The target was acetyl-CoA synthetase from Desulfococcus sp. 4484_242, or possibly one domain of it.

Target sequence: MKLNLSNADQVRAAFEVIMKNAGKVAPRENIVGTLLSPMVPPGQECIIGMIRDTQFGPVIMFGLGGIFVEVLKDVSFRVAPLADEDIDEMIREIKGYKILTGVRGEKAKDIESIKGVLAKLSEIVIDNPEINELDLNPVIVHEKGLSIVDSRVLIG

Starting minibinder: GERKKREYRMRKIKLMLLYNALLSYFRRAKRKYPGSKDLEEMQKKANEQLEEVEKDDADLEELMRLLEELAEELDEHVQKKEKEAKKQ

All structures and binding effects described here, however plausible, were computed rather than measured.

## Candidate 1

What Lys14Tyr and Met16Gln did, basically, was boost predicted binding. Both sat on the binder's first helix. Lys14 had formed a salt bridge with the target's Asp53, and tyrosine kept that partner through a hydrogen bond. Gln16 settled against the target's Leu72, which methionine had only grazed. Elsewhere, binder Arg31 reached target Glu85 and binder Ala71 reached target Phe56. Neither mutation could be credited alone, and the pair became the parent sequence.

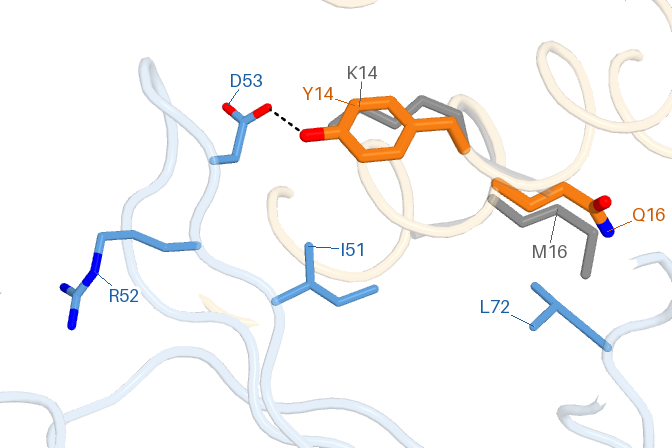
Lys14Tyr and Met16Gln near target Ile51, Arg52, Asp53 and Leu72, with old side chains gray, new ones orange and target residues blue. Here and below, any dashes link polar atoms that lie close in one sampled model; the text goes by what most predictions agree on, which may be fewer bonds.

## Candidate 2

With Asn20Gln and Tyr25Leu, both on helix 1, modelled binding suffered badly. Gln20 lay against the target's Phe77, as asparagine had. Leu25 still touched the target's Phe56 and Val79, but had no hydroxyl to hydrogen-bond to the Phe56 backbone. Binder Gln16, Leu17 and Ser24 each lost a contact, suggesting a less well seated helix despite a new salt bridge from binder Arg28 to target Asp86. The parent sequence stayed.

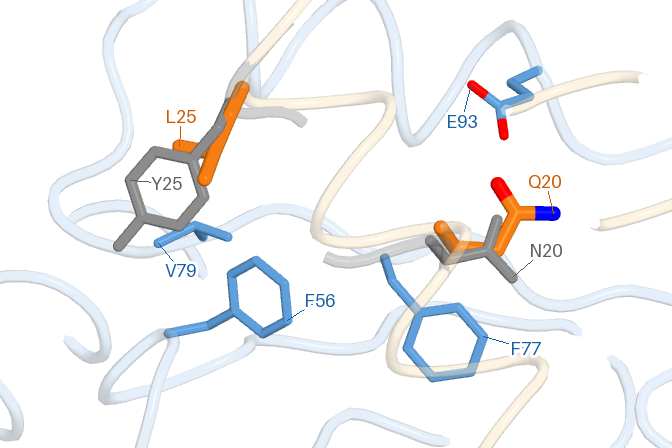
Tyr25Leu and Asn20Gln, with target Phe56, Phe77, Val79 and Glu93.

## Candidate 3

The Arg9Pro and Leu67Pro variant showed far poorer predicted binding than the parent sequence. Arg9, on helix 1, had made no steady contact, while Leu67, on helix 3, had leaned on the target's Phe56. The variant could not be placed reliably on the target. Proline lacks the amide hydrogen that a helix depends on, so either mutation may have disturbed the fold.

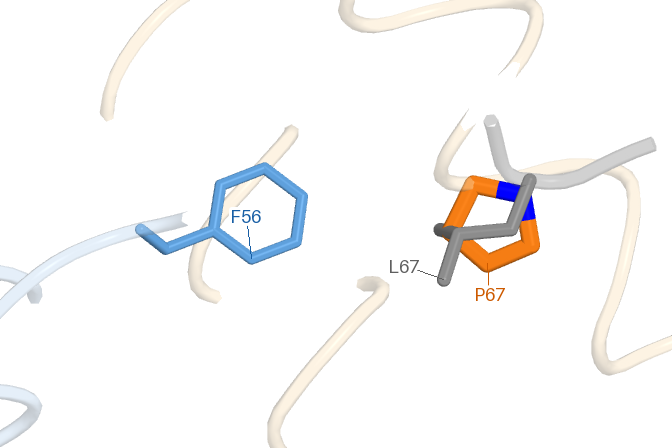
Leu67Pro beside target Phe56.

## Candidate 4

The computed outcome of Asn20Asp and Arg28Gln was a large loss of binding. In the parent sequence, helix 1 placed Asn20 against the target's Phe77 and let Arg28 hydrogen-bond to the backbone of the target's Val79 and Pro81. No dependable binding arrangement emerged for the variant. A negative charge beside an aromatic face could have been costly, as could the shorter, neutral side chain at 28.

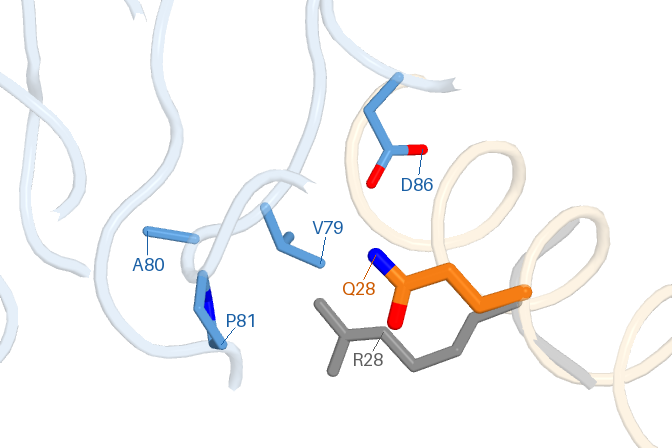
Arg28Gln, with the variant laid onto the earlier design's pose, near target Val79, Ala80, Pro81 and Asp86.

## Candidate 5

As for Tyr14Phe and Leu18Asp, this binder was predicted to hold the target far more loosely than the parent sequence did. Its position on the target was uncertain. Phenylalanine removed the hydroxyl through which Tyr14 had bonded to the target's Asp53. One helical turn along, Leu18 had rested on the target's Asp53 and Phe56, where aspartate would probably both meet a like charge and give up hydrophobic contact.

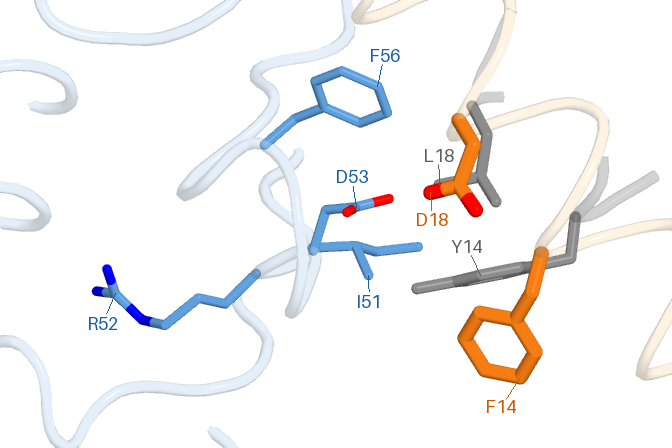
Leu18Asp and Tyr14Phe, with target Ile51, Arg52, Asp53 and Phe56.

## Candidate 6

Leu17Ile and Asn20Ala, in essence, raised predicted binding. Leu17, in the middle of helix 1, had touched the target's Ile51, Val59 and Phe77; isoleucine kept only Phe77, which Ala20 also retained. The new contacts lay further back along the helix, where binder Arg9 met target Glu70 and binder Ile13 met target Ile67 and Val71. Alanine favors helices and suits a nonpolar neighbor, and the two mutations may have let the helix seat more closely, though their shares were not separated. This became the new parent sequence.

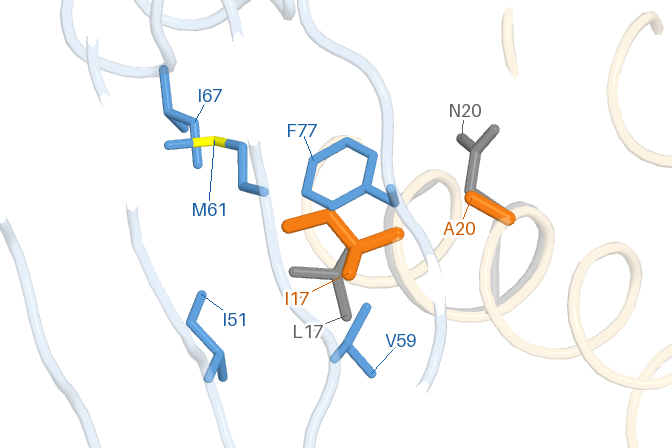
Leu17Ile and Asn20Ala, with target Ile51, Val59, Met61, Ile67 and Phe77.

## Candidate 7

On introducing Ala21Trp and Arg27Trp into helix 1, expected binding fell far below that of the parent sequence. Ala21 had been tucked against the target's Phe56 and Val59, and Arg27 had lain along the target's Arg78. The binder now docked differently, with Trp21 among target residues including Ile47, Met61 and Phe68, and Trp27 against target Arg152. The original site plausibly had no room for an indole ring at 21.

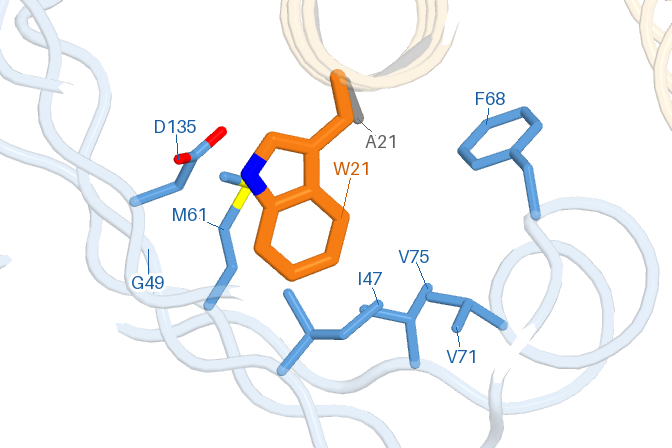
Ala21Trp, with the old binder laid onto the new pose, among target Ile47, Gly49, Met61, Phe68, Val71, Val75 and Asp135.

## Candidate 8

The variant carrying Leu22Phe and Arg28Met, both on helix 1, showed much poorer modelled binding and was dropped. It too docked differently. Position 22 left the target's Phe56 for Phe68, and position 28 left the target's Val79 and Pro81 for Asn137 and Pro138. Methionine cannot supply arginine's hydrogen bonds, which may have released the helix, although the larger ring at 22 could also have contributed.

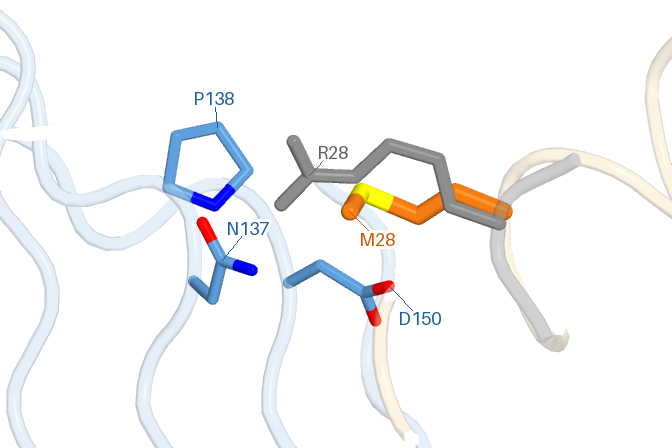
Arg28Met, with the old binder laid onto the new pose, near target Asn137, Pro138 and Asp150.

## Candidate 9

For Lys5Arg and Arg27Tyr, the predicted result was a large loss against the parent sequence. Position 5, near the start of helix 1, made no steady contact with either side chain. Tyr27 stayed against the target's Arg78 and removed a close pairing of positive charges, which might have seemed helpful. Binder Ile13 lost target Ile67, but the contacts hardly explained so large a drop. Arg27's charge may have suited the target's nearby Glu89 and Glu93.

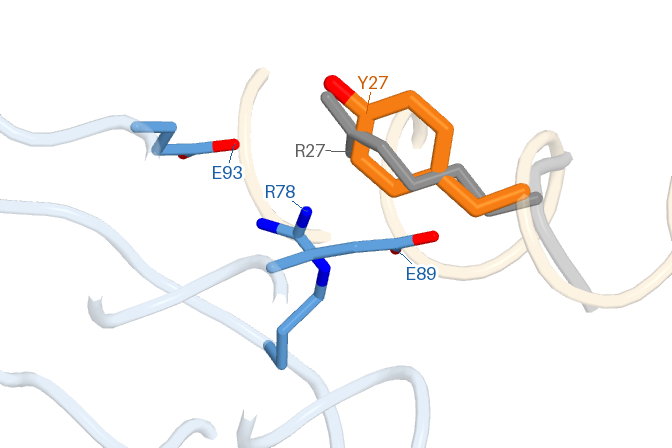
Arg27Tyr, with target Arg78, Glu89 and Glu93.

## Candidate 10

With Tyr25Leu and Arg27Tyr together, the binder was expected to bind far more weakly than the parent sequence. Leu25 again kept its nonpolar contacts but lost the hydrogen bond to the target's Phe56 backbone. Tyr27 left the target's Arg78 and only brushed Glu89. Binder Ile13 and Ser24 lost target Ile67 and Val79, respectively, and new contacts from binder Met10, Ile17 and Arg28 evidently did not compensate.

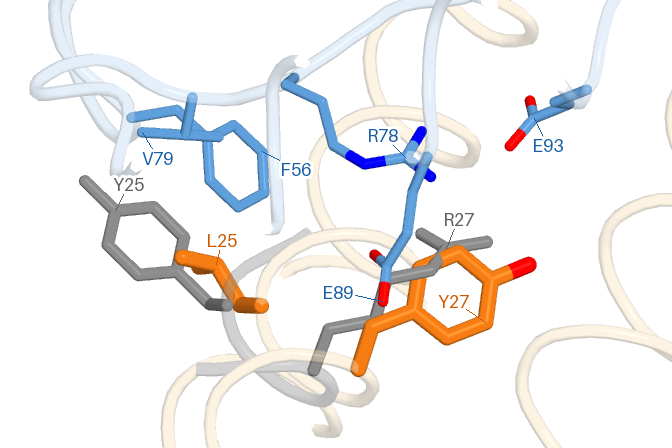
Tyr25Leu and Arg27Tyr, with target Phe56, Arg78, Val79, Glu89 and Glu93.

## Candidate 11

What Arg9Met and Tyr25Leu did was reduce predicted binding, so the parent sequence stood. Met9 gave up arginine's salt bridge with the target's Glu70 and scarcely reached that residue. Leu25 lacked the bond to the target's Phe56 backbone, and binder Ser24 slipped off target Val79, as in every Leu25 candidate. Binder Arg27 and Arg28 gained salt bridges to target Glu93 and Asp86, but these apparently could not make up the loss.

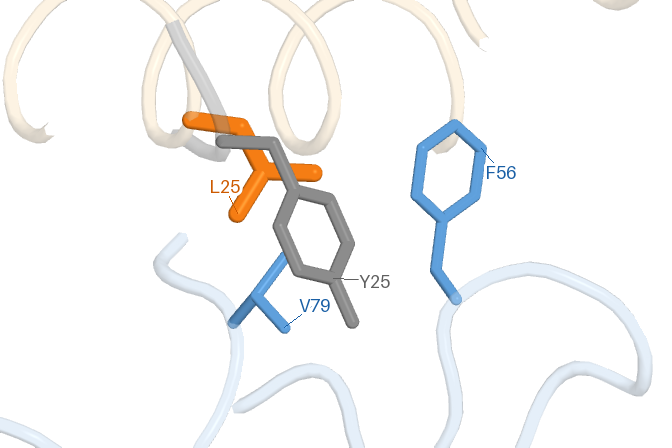
Tyr25Leu beside target Phe56 and Val79.

## Candidate 12

In the case of Tyr25Phe and Arg28Gln, computed binding suffered severely relative to the parent sequence. Phe25 preserved the ring's contacts with the target's Phe56 and Val79, but not the hydrogen bond. Gln28 only skimmed the target's Val79, Pro81 and Asp86. Both positions had thus lost their bonds to the target's backbone, a likely cause of the drop, even though binder Arg27 gained a salt bridge with target Glu93.

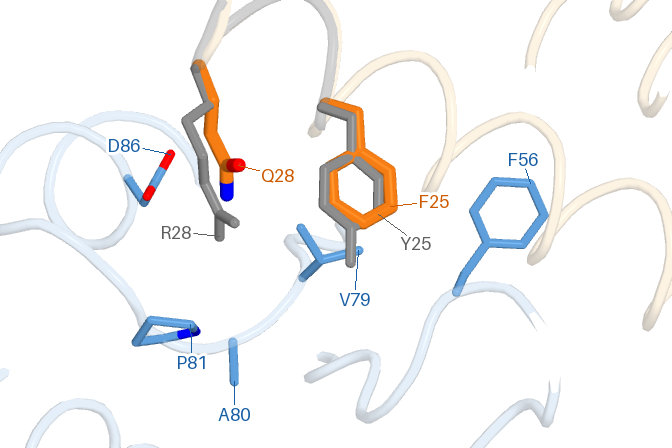
Tyr25Phe and Arg28Gln, with target Phe56, Val79, Ala80, Pro81 and Asp86.

## Candidate 13

The Leu22Ser and Leu67Val variant displayed far weaker predicted binding and was not kept. The two leucines had approached the target's Phe56 from helices 1 and 3. Val67 still reached the ring, but Ser22 made only glancing contact. Smaller side chains, one of them polar, probably left this hydrophobic residue less well covered, and both are also poorer helix formers than leucine.

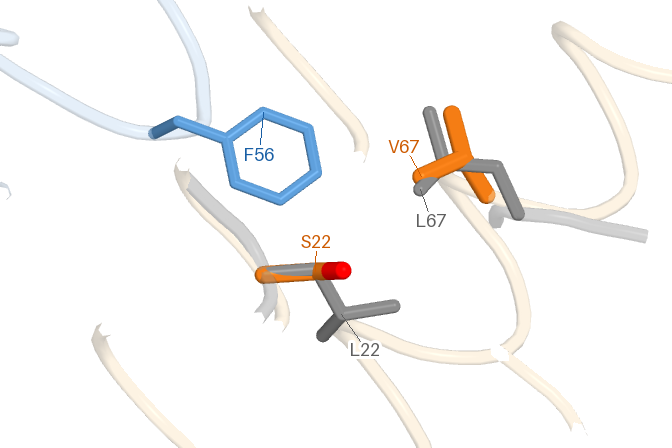
Leu67Val and Leu22Ser around target Phe56.

## Candidate 14

The modelled outcome of Arg9Met and Arg28Lys was essentially no change in binding, and the parent sequence was retained. Met9 touched the target's Glu70 without a salt bridge. Lys28 kept the hydrogen bonds to the backbone of the target's Val79 and Pro81, lay against Val79 and added a salt bridge with Asp86. A long, positive hydrogen-bond donor seemed sufficient at 28. The bridge at 9 looked dispensable, unless lysine offset its loss, which pointed to Tyr25Leu as the likelier liability in candidate 11.

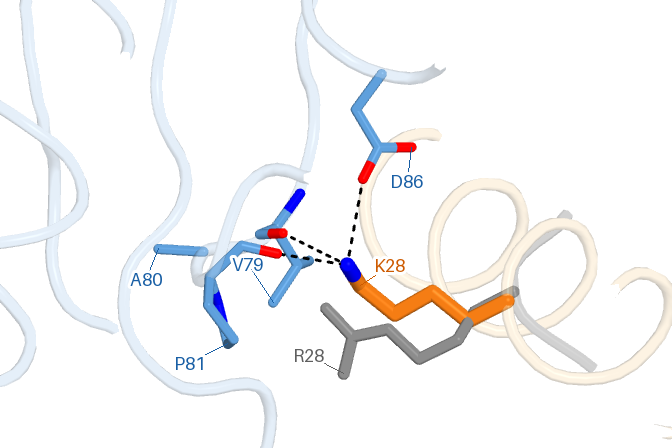
Arg28Lys, with target Val79, Ala80, Pro81 and Asp86.

## Candidate 15

As for Arg27Tyr and Gln79Ala, predicted binding was much looser than with the parent sequence, and no trustworthy placement was found. Binder Gln79, on helix 3, had made no steady contact, whereas Arg27 had lain beside the target's Arg78. Tyr27 had now accompanied a large loss with three different partner mutations, making it the stronger suspect, though it was never tested alone.

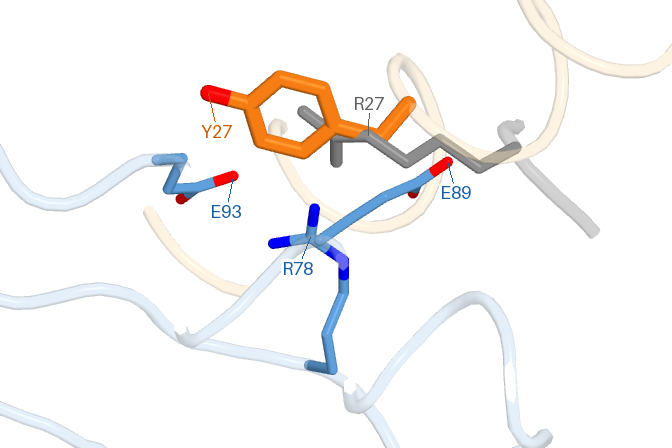
Arg27Tyr near target Arg78, Glu89 and Glu93.

## Candidate 16

Tyr14Arg and Ala21Leu, put simply, cut expected binding sharply, leaving the parent sequence in place. The binder shifted to a different arrangement. Tyr14 had touched the target's Ile51 and bonded to Asp53, but Arg14 lay on Phe77. Leu21 met the target's Ile47, Met61 and Phe68 instead of Phe56 and Val59. Tryptophan at 21 had accompanied a similar move, suggesting that the original fit needed a small residue there.

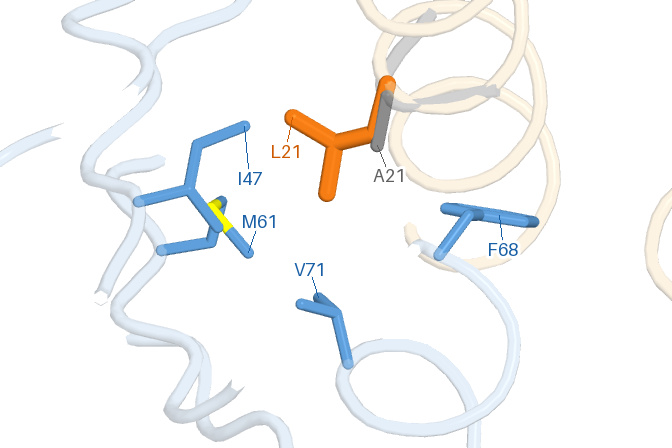
Ala21Leu, with the old binder laid onto the new pose, near target Ile47, Met61, Phe68 and Val71.

## Candidate 17

With Arg9Tyr and Arg28Leu, computed binding fell steeply from that of the parent sequence, and the binder's placement was unresolved. Tyrosine could not form Arg9's salt bridge with the target's Glu70, nor could leucine make Arg28's hydrogen bonds to the target's Val79 and Pro81. Since candidate 14 had tolerated losing the charge at 9, position 28 seemed the more probable cause.

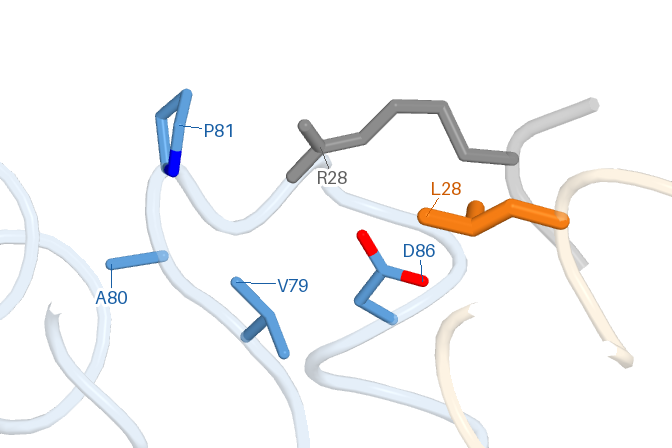
Arg28Leu, with target Val79, Ala80, Pro81 and Asp86.

## The resulting design

The best design was candidate 6, carrying Lys14Tyr, Met16Gln, Leu17Ile and Asn20Ala. It was predicted to bind far better than the starting minibinder, through a confidently modelled interface.

Final sequence: GERKKREYRMRKIYLQILYAALLSYFRRAKRKYPGSKDLEEMQKKANEQLEEVEKDDADLEELMRLLEELAEELDEHVQKKEKEAKKQ

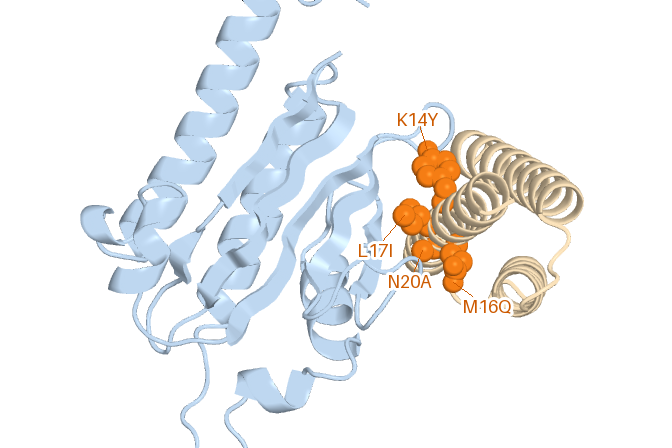
The whole final complex, with the target pale blue, the binder pale orange and side chains that differ from the start as orange spheres.

## What this target wanted

The predictions favored one helix carrying most of the interface, with a nonpolar middle. Binder Leu18, Ala21, Leu22 and Tyr25 surrounded the target's Phe56, helped by Leu67 and Ala71 from helix 3. Binder Ile17 and Ala20 covered target Phe77, while Ile13 lay against target Ile67, Val71 and Leu72, the last shared with Gln16.

Around this core, the predictions favored specific polar contacts: binder Tyr14 to target Asp53, Ser24 and Tyr25 to the target's backbone, and arginine or lysine at 28 to the backbone of target Val79 and Pro81. Binder Arg31 paired with target Asp86 and Glu89. Arginine was preferred at 27 despite the target's neighboring Arg78, while position 9 appeared more forgiving.

Because the mutations came in pairs, the lessons for single positions remained inferences. The predictions argued against bulk at 21, aspartate at 18 or 20, smaller residues at 22 and 67, loss of the hydroxyl at 25, aromatic rings at 27, neutral side chains at 28 and proline within the helices.